# Tuning a minibinder for Jesfedecavirus GTP pyrophosphokinase

The target is GTP pyrophosphokinase from Jesfedecavirus.

Target sequence, possibly a single domain: MLLEDLEKLYEVAYQLSKMQHKEQKYAGRCYFTAHILEVEAEVVRQMPLDLYRINDILKARIVSLLHDIVEDTPVTIEYIRESFGDEIATSVDYLTKSDKVPYETYIRRVSLDRLATIVKRCDALCNLRQSMITRKYGKVEKYLKVLEILAAGG

Starting binder sequence: MKKSDLEQAAEIIVVFYKGKADDPGLSDDEVAKYEDRLKKLAVSLFGFSPEMAQILLENVKRYL

The two are predicted to dock like this:
Amino acid sequence: MLLEDLEKLYEVAYQLSKMQHKEQKYAGRCYFTAHILEVEAEVVRQMPLDLYRINDILKARIVSLLHDIVEDTPVTIEYIRESFGDEIATSVDYLTKSDKVPYETYIRRVSLDRLATIVKRCDALCNLRQSMITRKYGKVEKYLKVLEILAAGG
Amino acid sequence: MKKSDLEQAAEIIVVFYKGKADDPGLSDDEVAKYEDRLKKLAVSLFGFSPEMAQILLENVKRYL
């Protein structure tokens, strides 16, 4: 896939995520700006240009924008696959939690997909920092465990 | 270890102590357990040695 094609898909993912999350809140703030964009910024920090190809960085950024979209909105994984292709949709699917699977099992499955692992680590780092600042130690426990599992699986 | 690794690990530890500084609700034992887990994350995610992770934690505590 050409870089120009990925740049267009990025724009689509950005607007789709912004629209679909517009009423959702994160600690009383807009979910899109306070969480989704923070996770994307973390992906950029975790994927420096001297270690990663620009196409892989763009794919990871697209996945980060979409990482909660199937879980939290009416958007289906089939729509994501049709719109963004198989690689991006597979990573989003790995990131979509099912109530039928124990949380630790879900995180171990995330570790099977390269882009999903990067995005989930960034998601967990953002949530860990937020949980520590707000002193929500149940969430601190949750996100420390996510990072510990991903580190062991990596 | 990269400079960005140091900054990222430091940020998490700083954020932990900023949260704790405003709320004495954690026991000393709970704080010690979180400190140990944060040092282990610095080792596993950011490439620190155990000794460097301890130094980082002590430096952050010193500047609070």

Every structure and binding outcome described here is predicted by computer rather than measured.

## Step 1

Binder Glu11 forms a salt bridge with target Arg129, Phe16 rests on target Met132, and Lys20 grazes target Tyr137. What happens on swapping glutamate 11 to histidine, phenylalanine 16 to leucine and lysine 20 to glutamate?

The predicted effect is strongly negative, and the binder cannot be placed reliably. Lost charge pairing and reduced packing may both contribute. The starting design remains the reference, the best design so far, on which each step builds.

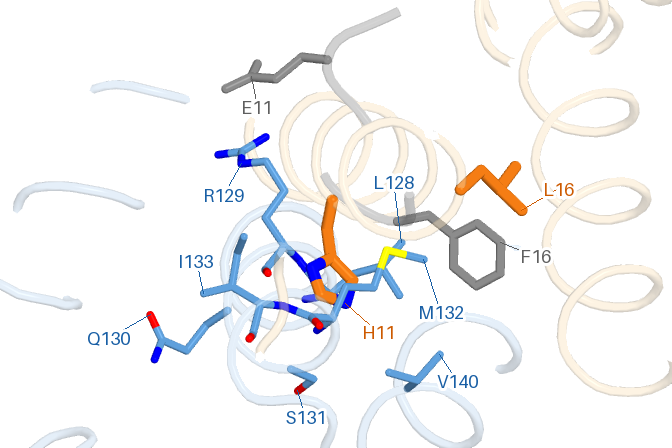
Binder phenylalanine 16 to leucine and glutamate 11 to histidine, overlaid on the reference pose near target Arg129 and Met132, with old side chains gray, new ones orange and target residues blue. Throughout, dashed lines are the polar contacts of just the one model drawn; some don't hold up in repeat predictions, and the text doesn't count them.

## Step 2

Binder Glu11 pairs with target Arg129, while Gly19 skims target Met132, Arg135 and Tyr137. Binder Tyr34 lies against target Tyr137, Val140 and Leu144 and hydrogen-bonds to Glu141. How do glutamate 11 to asparagine, glycine 19 to phenylalanine and tyrosine 34 to phenylalanine fare?

Together they are predicted to weaken binding greatly. Asn11 hydrogen-bonds to target Arg129, Phe19 presses on the residues glycine skimmed, and Phe34 keeps only target Val140 and Leu144. Binder Ile12 and Leu38 lose target Met132, suggesting a shifted fit, though no single swap can be blamed.

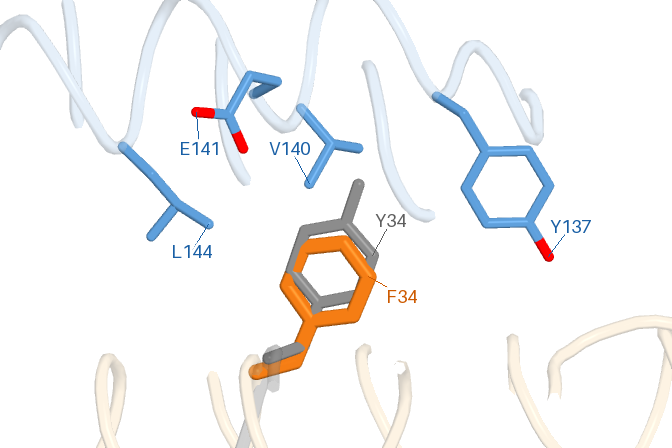
Binder tyrosine 34 to phenylalanine, with target Tyr137, Val140, Glu141 and Leu144.

## Step 3

Alongside those contacts of Glu11 and Tyr34, binder Arg37 forms salt bridges with target Glu141 and Glu148 and touches Leu144. What follows from glutamate 11 to tyrosine, tyrosine 34 to lysine and arginine 37 to phenylalanine?

The predicted effect is sharply negative, with no dependable bound arrangement. Removing complementary charges along with the ring at position 34 probably costs too much.

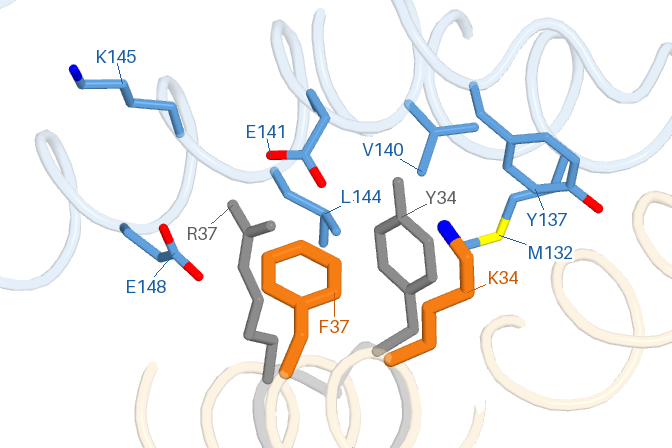
Binder arginine 37 to phenylalanine and tyrosine 34 to lysine, overlaid on the reference pose near target Glu141, Leu144 and Glu148.

## Step 4

Binder Gly19, in the first helix, only brushes target Met132, Arg135 and Tyr137. What does glycine 19 to glutamate do alone?

It is predicted to weaken binding severely, leaving the binder's position uncertain. Although glutamate could in principle pair with target Arg135, this spot may have little room for a side chain, which would also fit the phenylalanine result in step 2.

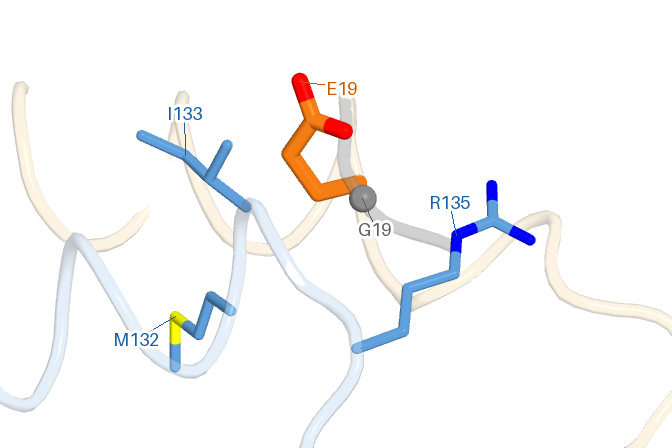
Binder glycine 19 to glutamate, beside target Met132, Ile133 and Arg135.

## Step 5

Binder Val15 nestles against target Arg129, Met132 and Ile133. What comes of swapping valine 15 to leucine?

The predicted effect is about neutral, so the reference stays. Leu15 meets the same target residues, suggesting that either hydrophobic side chain fits. Elsewhere, binder Glu11 loses its salt bridge, Ile12 leaves target Leu125, and Tyr34 stops packing against target Glu141.

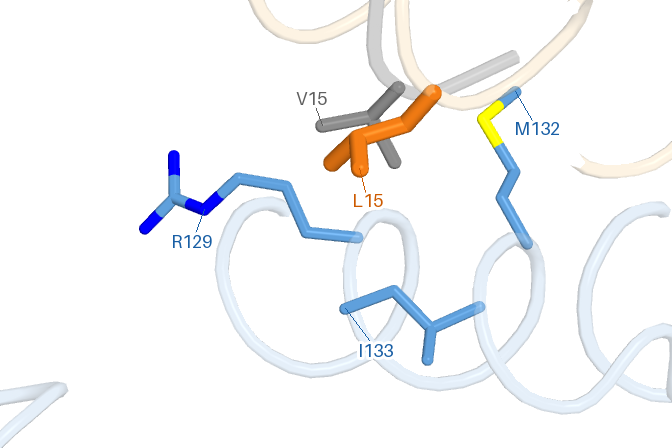
Binder valine 15 to leucine, among target Arg129, Met132 and Ile133.

## Step 6

Leu26, in a binder loop, leans on target Tyr137. How does leucine 26 to methionine compare?

This swap is predicted to weaken binding. Met26 still reaches target Tyr137, and binder Asp22 gains contact with target Arg135, so the contacts do not explain the decline.

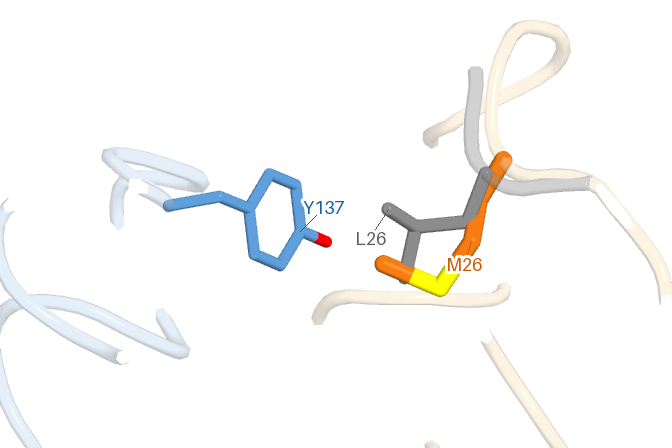
Binder leucine 26 to methionine, next to target Tyr137.

## Step 7

Binder Gln8 hydrogen-bonds to target Gln46, Ser44 grazes target Ala151, and Leu45 sits against target Leu147 and Ala151. What about glutamine 8 to histidine, serine 44 to methionine and leucine 45 to tyrosine?

The predicted effect is negative. His8 hydrogen-bonds to target Glu42, and Met44 rests on target Ala151. Tyr45 reaches target Arg121 and hydrogen-bonds to the backbone of Leu147 and Ala151. However, binder Ile12 loses target Leu125 and Met132, and binder Tyr34 loses its hydrogen bond. The added contacts may come at the expense of the central fit.

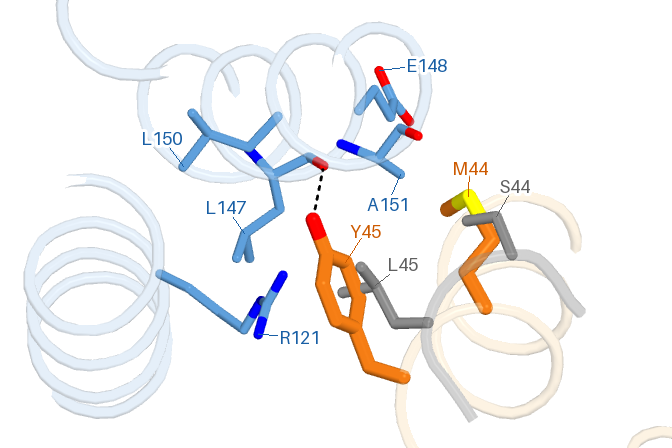
Binder leucine 45 to tyrosine and serine 44 to methionine, with target Arg121, Leu147 and Ala151.

## Step 8

Phe46, in the binder's second helix, makes only glancing contact with target Gln46. What is the effect of phenylalanine 46 to alanine?

Alanine is predicted to weaken binding drastically, and no trustworthy complex emerges. So faint a contact hardly explains this; the ring may instead support the binder's own fold.

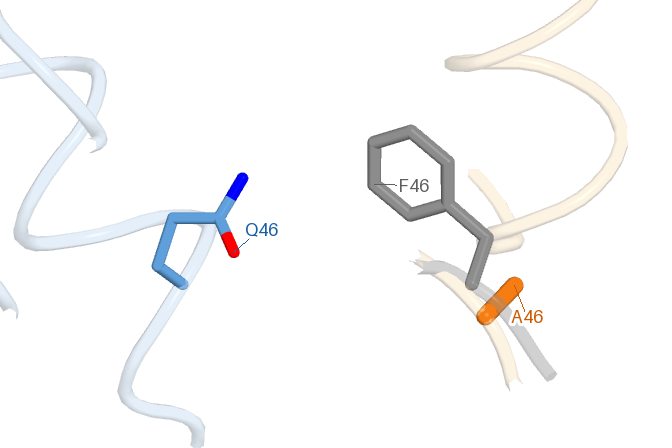
Binder phenylalanine 46 to alanine, overlaid on the reference pose near target Gln46.

## Step 9

Near the start of the binder, Lys2 just reaches target Leu51. Where does lysine 2 to glutamate lead?

Here the predicted effect is negative. Glu2 lies close to target Asp50, making repulsion between like charges a plausible cause. Binder Tyr34 also loses its packing against target Glu141.

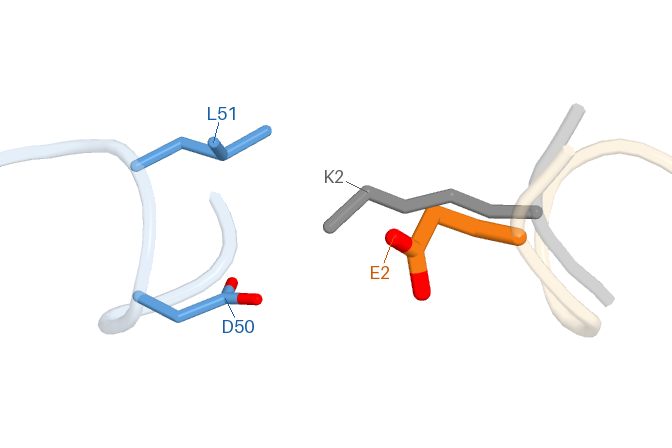
Binder lysine 2 to glutamate, beside target Asp50 and Leu51.

## Step 10

Binder Ser4 has no stable target contact, Val15 meets target Arg129, Met132 and Ile133, and binder Asp22 skims target Arg135. How do serine 4 to glutamate, valine 15 to leucine and aspartate 22 to glutamate turn out?

They are predicted to strengthen binding, and all enter the new reference. Glu4 finds no steady partner, Leu15 keeps valine's neighbors, and Glu22 forms a salt bridge with target Arg135. Binder Gln8 switches from target Gln46 to Glu42, while binder Ile12 and Tyr34 lose target Leu125 and Tyr137, respectively. Since Leu15 alone changes little, the longer reach of Glu22 is an appealing explanation, but it is not tested separately.

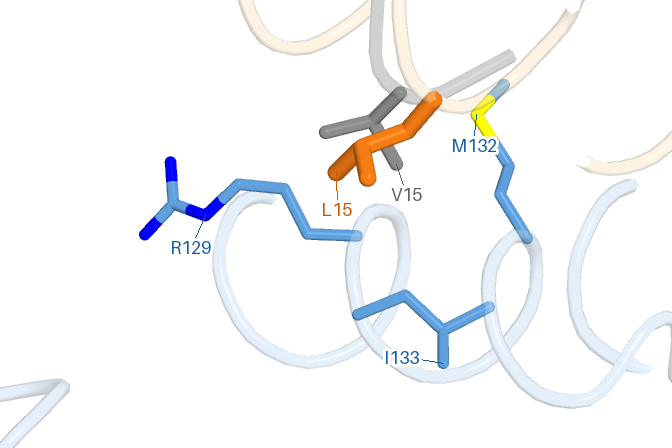
Binder valine 15 to leucine, facing target Arg129, Met132 and Ile133.

## Step 11

Binder Ile12 and Leu38 both touch target Met132, while binder Tyr34 now rests on just target Val140 and Leu144. What results from isoleucine 12 to tryptophan, tyrosine 34 to proline and leucine 38 to methionine?

The predicted effect is heavily negative, with no reliable placement. Tryptophan may crowd the interface, and proline, lacking a backbone amide hydrogen, may disrupt the second helix.

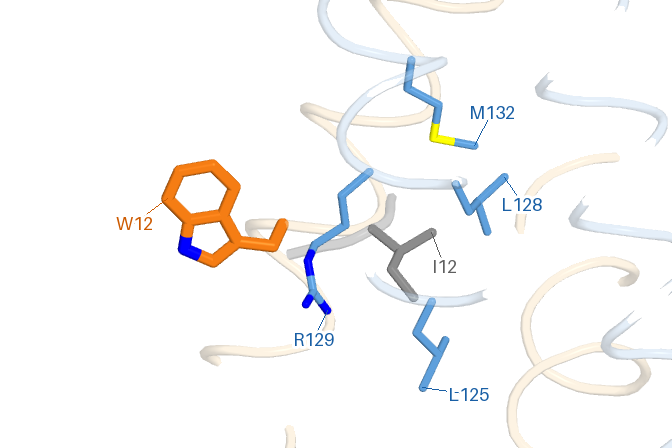
Binder isoleucine 12 to tryptophan, overlaid on the reference pose near target Leu125, Leu128, Arg129 and Met132.

## Step 12

Binder Leu26 contacts target Tyr137, Arg37 pairs with target Glu141 and Glu148, and binder Leu41 meets target Leu147. What happens with leucine 26 to glycine, arginine 37 to glutamate and leucine 41 to glutamate?

This set is predicted to weaken binding greatly, and the bound arrangement is unresolved. Likely reasons are lost hydrophobic packing and new negative charges facing the target's glutamates.

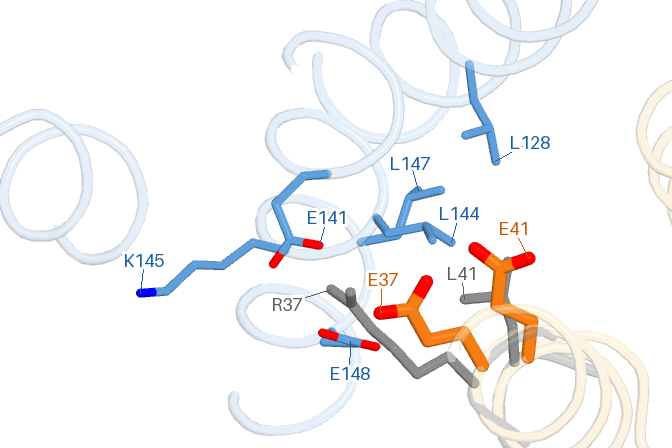
Binder arginine 37 to glutamate and leucine 41 to glutamate, overlaid on the reference pose near target Glu141, Leu147 and Glu148.

## Step 13

Binder Glu22 pairs with target Arg135, Asp23 touches target Arg135 and Tyr137, and binder Tyr34 covers target Val140 and Leu144. How does the design respond to glutamate 22 to tyrosine, aspartate 23 to tryptophan and tyrosine 34 to phenylalanine?

Predicted binding is essentially unchanged, and the reference holds. Tyr22 touches target Arg135 without a salt bridge, Trp23 lies on target Tyr137 and Val140, and Phe34 retains only target Leu144. Binder Leu26 and Leu38 lose target Tyr137 and Met132, respectively, so gains and losses may cancel.

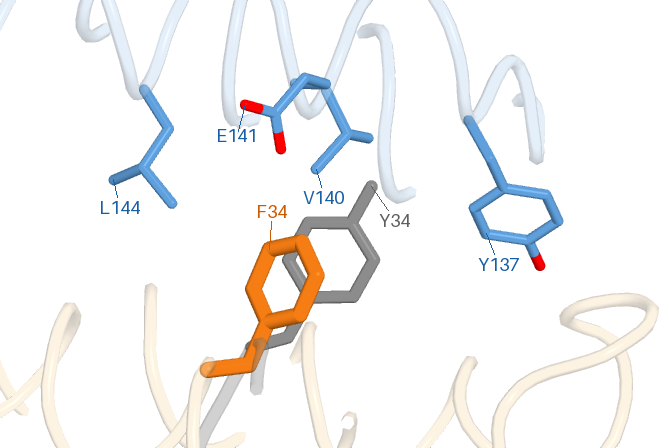
Binder tyrosine 34 to phenylalanine, near target Tyr137, Val140 and Leu144.

## Step 14

In the reference, binder Leu45 lies against target Arg121 and Leu147. What does leucine 45 to arginine bring?

Its predicted effect is negative. Arg45 hydrogen-bonds to target Gln46 but sits near target Arg121, and repulsion probably outweighs the new bond. Binder Glu11 also loses its packing against target Arg129.

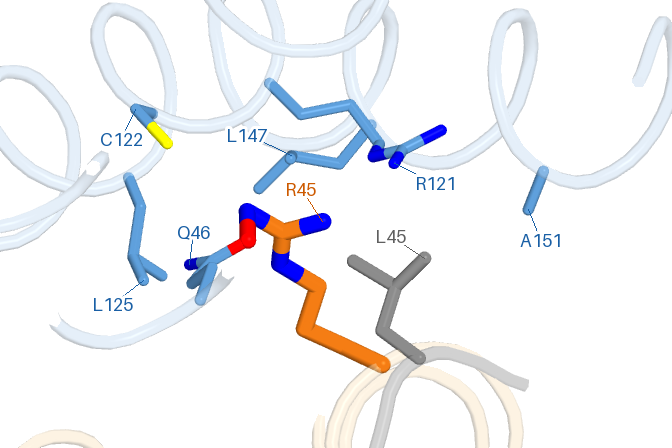
Binder leucine 45 to arginine, with target Gln46, Arg121 and Leu147.

## Step 15

Binder Tyr34 still rests on target Val140 and Leu144. What does tyrosine 34 to phenylalanine do by itself?

Removing the hydroxyl is predicted to strengthen binding, and Phe34 joins the reference. The ring keeps both partners and adds target Tyr137, while binder Gln8 regains its hydrogen bond to target Gln46. With the hydroxyl no longer bonded to target Glu141, a plain ring may suit this hydrophobic patch better. In steps 2 and 13, the different surrounding residues may mask or remove that benefit.

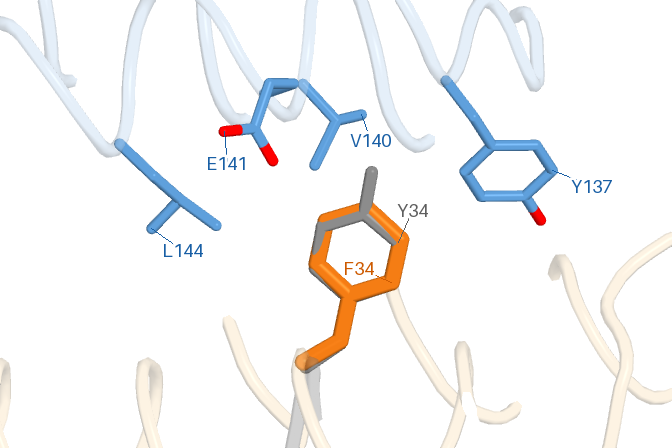
Binder tyrosine 34 to phenylalanine, amid target Tyr137, Val140, Glu141 and Leu144.

## Step 16

Binder Gln8 hydrogen-bonds to target Glu42 and Gln46. Binder Gly19 brushes target Met132, Arg135 and Tyr137, the last also touched by binder Leu26. What follows from glutamine 8 to lysine, glycine 19 to glutamate and leucine 26 to tyrosine?

The predicted effect is strongly negative, without a credible docked structure. Glu19 is the leading suspect given step 4, although the other swaps may contribute.

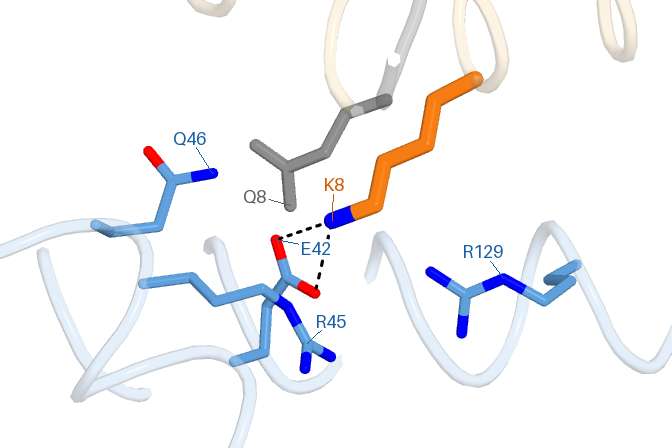
Binder glutamine 8 to lysine, near target Glu42, Arg45, Gln46 and Arg129.

## Step 17

Binder Gln8 holds those same hydrogen bonds, Leu45 meets target Arg121 and Leu147, and Met52, in the binder's third helix, has no lasting target contact. How do glutamine 8 to glycine, leucine 45 to threonine and methionine 52 to glutamine fare?

The combination is predicted to strengthen binding and becomes the reference. Neither Gly8 nor Gln52 steadily touches the target, Thr45 lies against target Arg121 and Leu125, and binder Ile12 loses target Met132. Smaller side chains might let the helices settle differently, but the contacts offer no clear explanation.

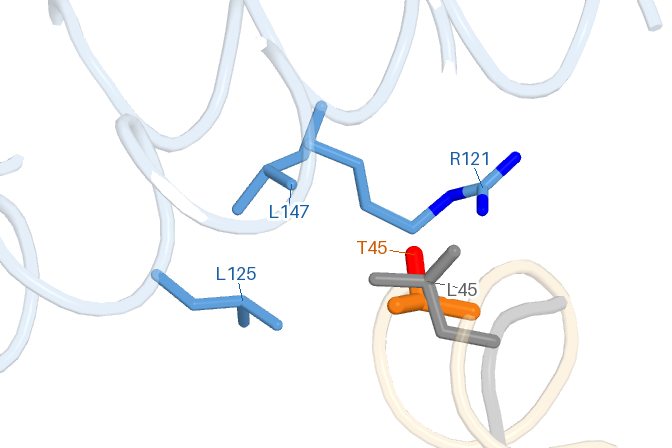
Binder leucine 45 to threonine, with target Arg121, Leu125 and Leu147.

## What this target wants from a binder

The best design comes from step 17 and carries the swaps of steps 10, 15 and 17. Relative to the start, their predicted effect is strongly positive, and the interface is modelled with confidence.

Final binder sequence: MKKEDLEGAAEIIVLFYKGKAEDPGLSDDEVAKFEDRLKKLAVSTFGFSPEQAQILLENVKRYL

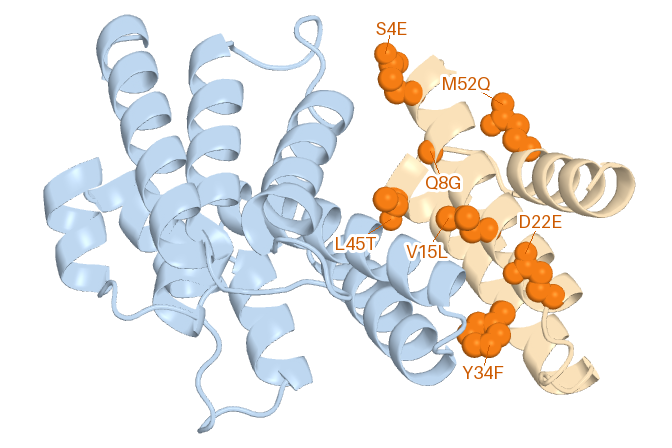
The whole final complex, with the target pale blue, the binder pale orange and side chains that differ from the start as orange spheres.

The predictions favor a hydrophobic face built from the binder's first two helices. Binder Leu15, Phe16 and Leu38 gather around target Met132, and binder Ile12 meets target Leu128 and Arg129. Phenylalanine suits position 34, covering target Tyr137, Val140 and Leu144. Binder Leu26, Leu41 and Phe46 rest on target Tyr137, Leu147 and Leu125, respectively.

Around that face, they favor complementary charges: acidic binder residues at 22 and 23 for target Arg135, glutamate at 11 beside target Arg129, and arginine at 37 for target Glu148. A small, uncharged side chain appears to suit position 45, though threonine is tested only in combination.

The predictions argue against replacing binder Gly19 with a large or acidic residue, trimming Phe46 to alanine, or exchanging Leu26 for methionine. They also disfavor like charges near target Asp50 or Arg121, and bulky additions that gain contacts while disturbing the existing fit.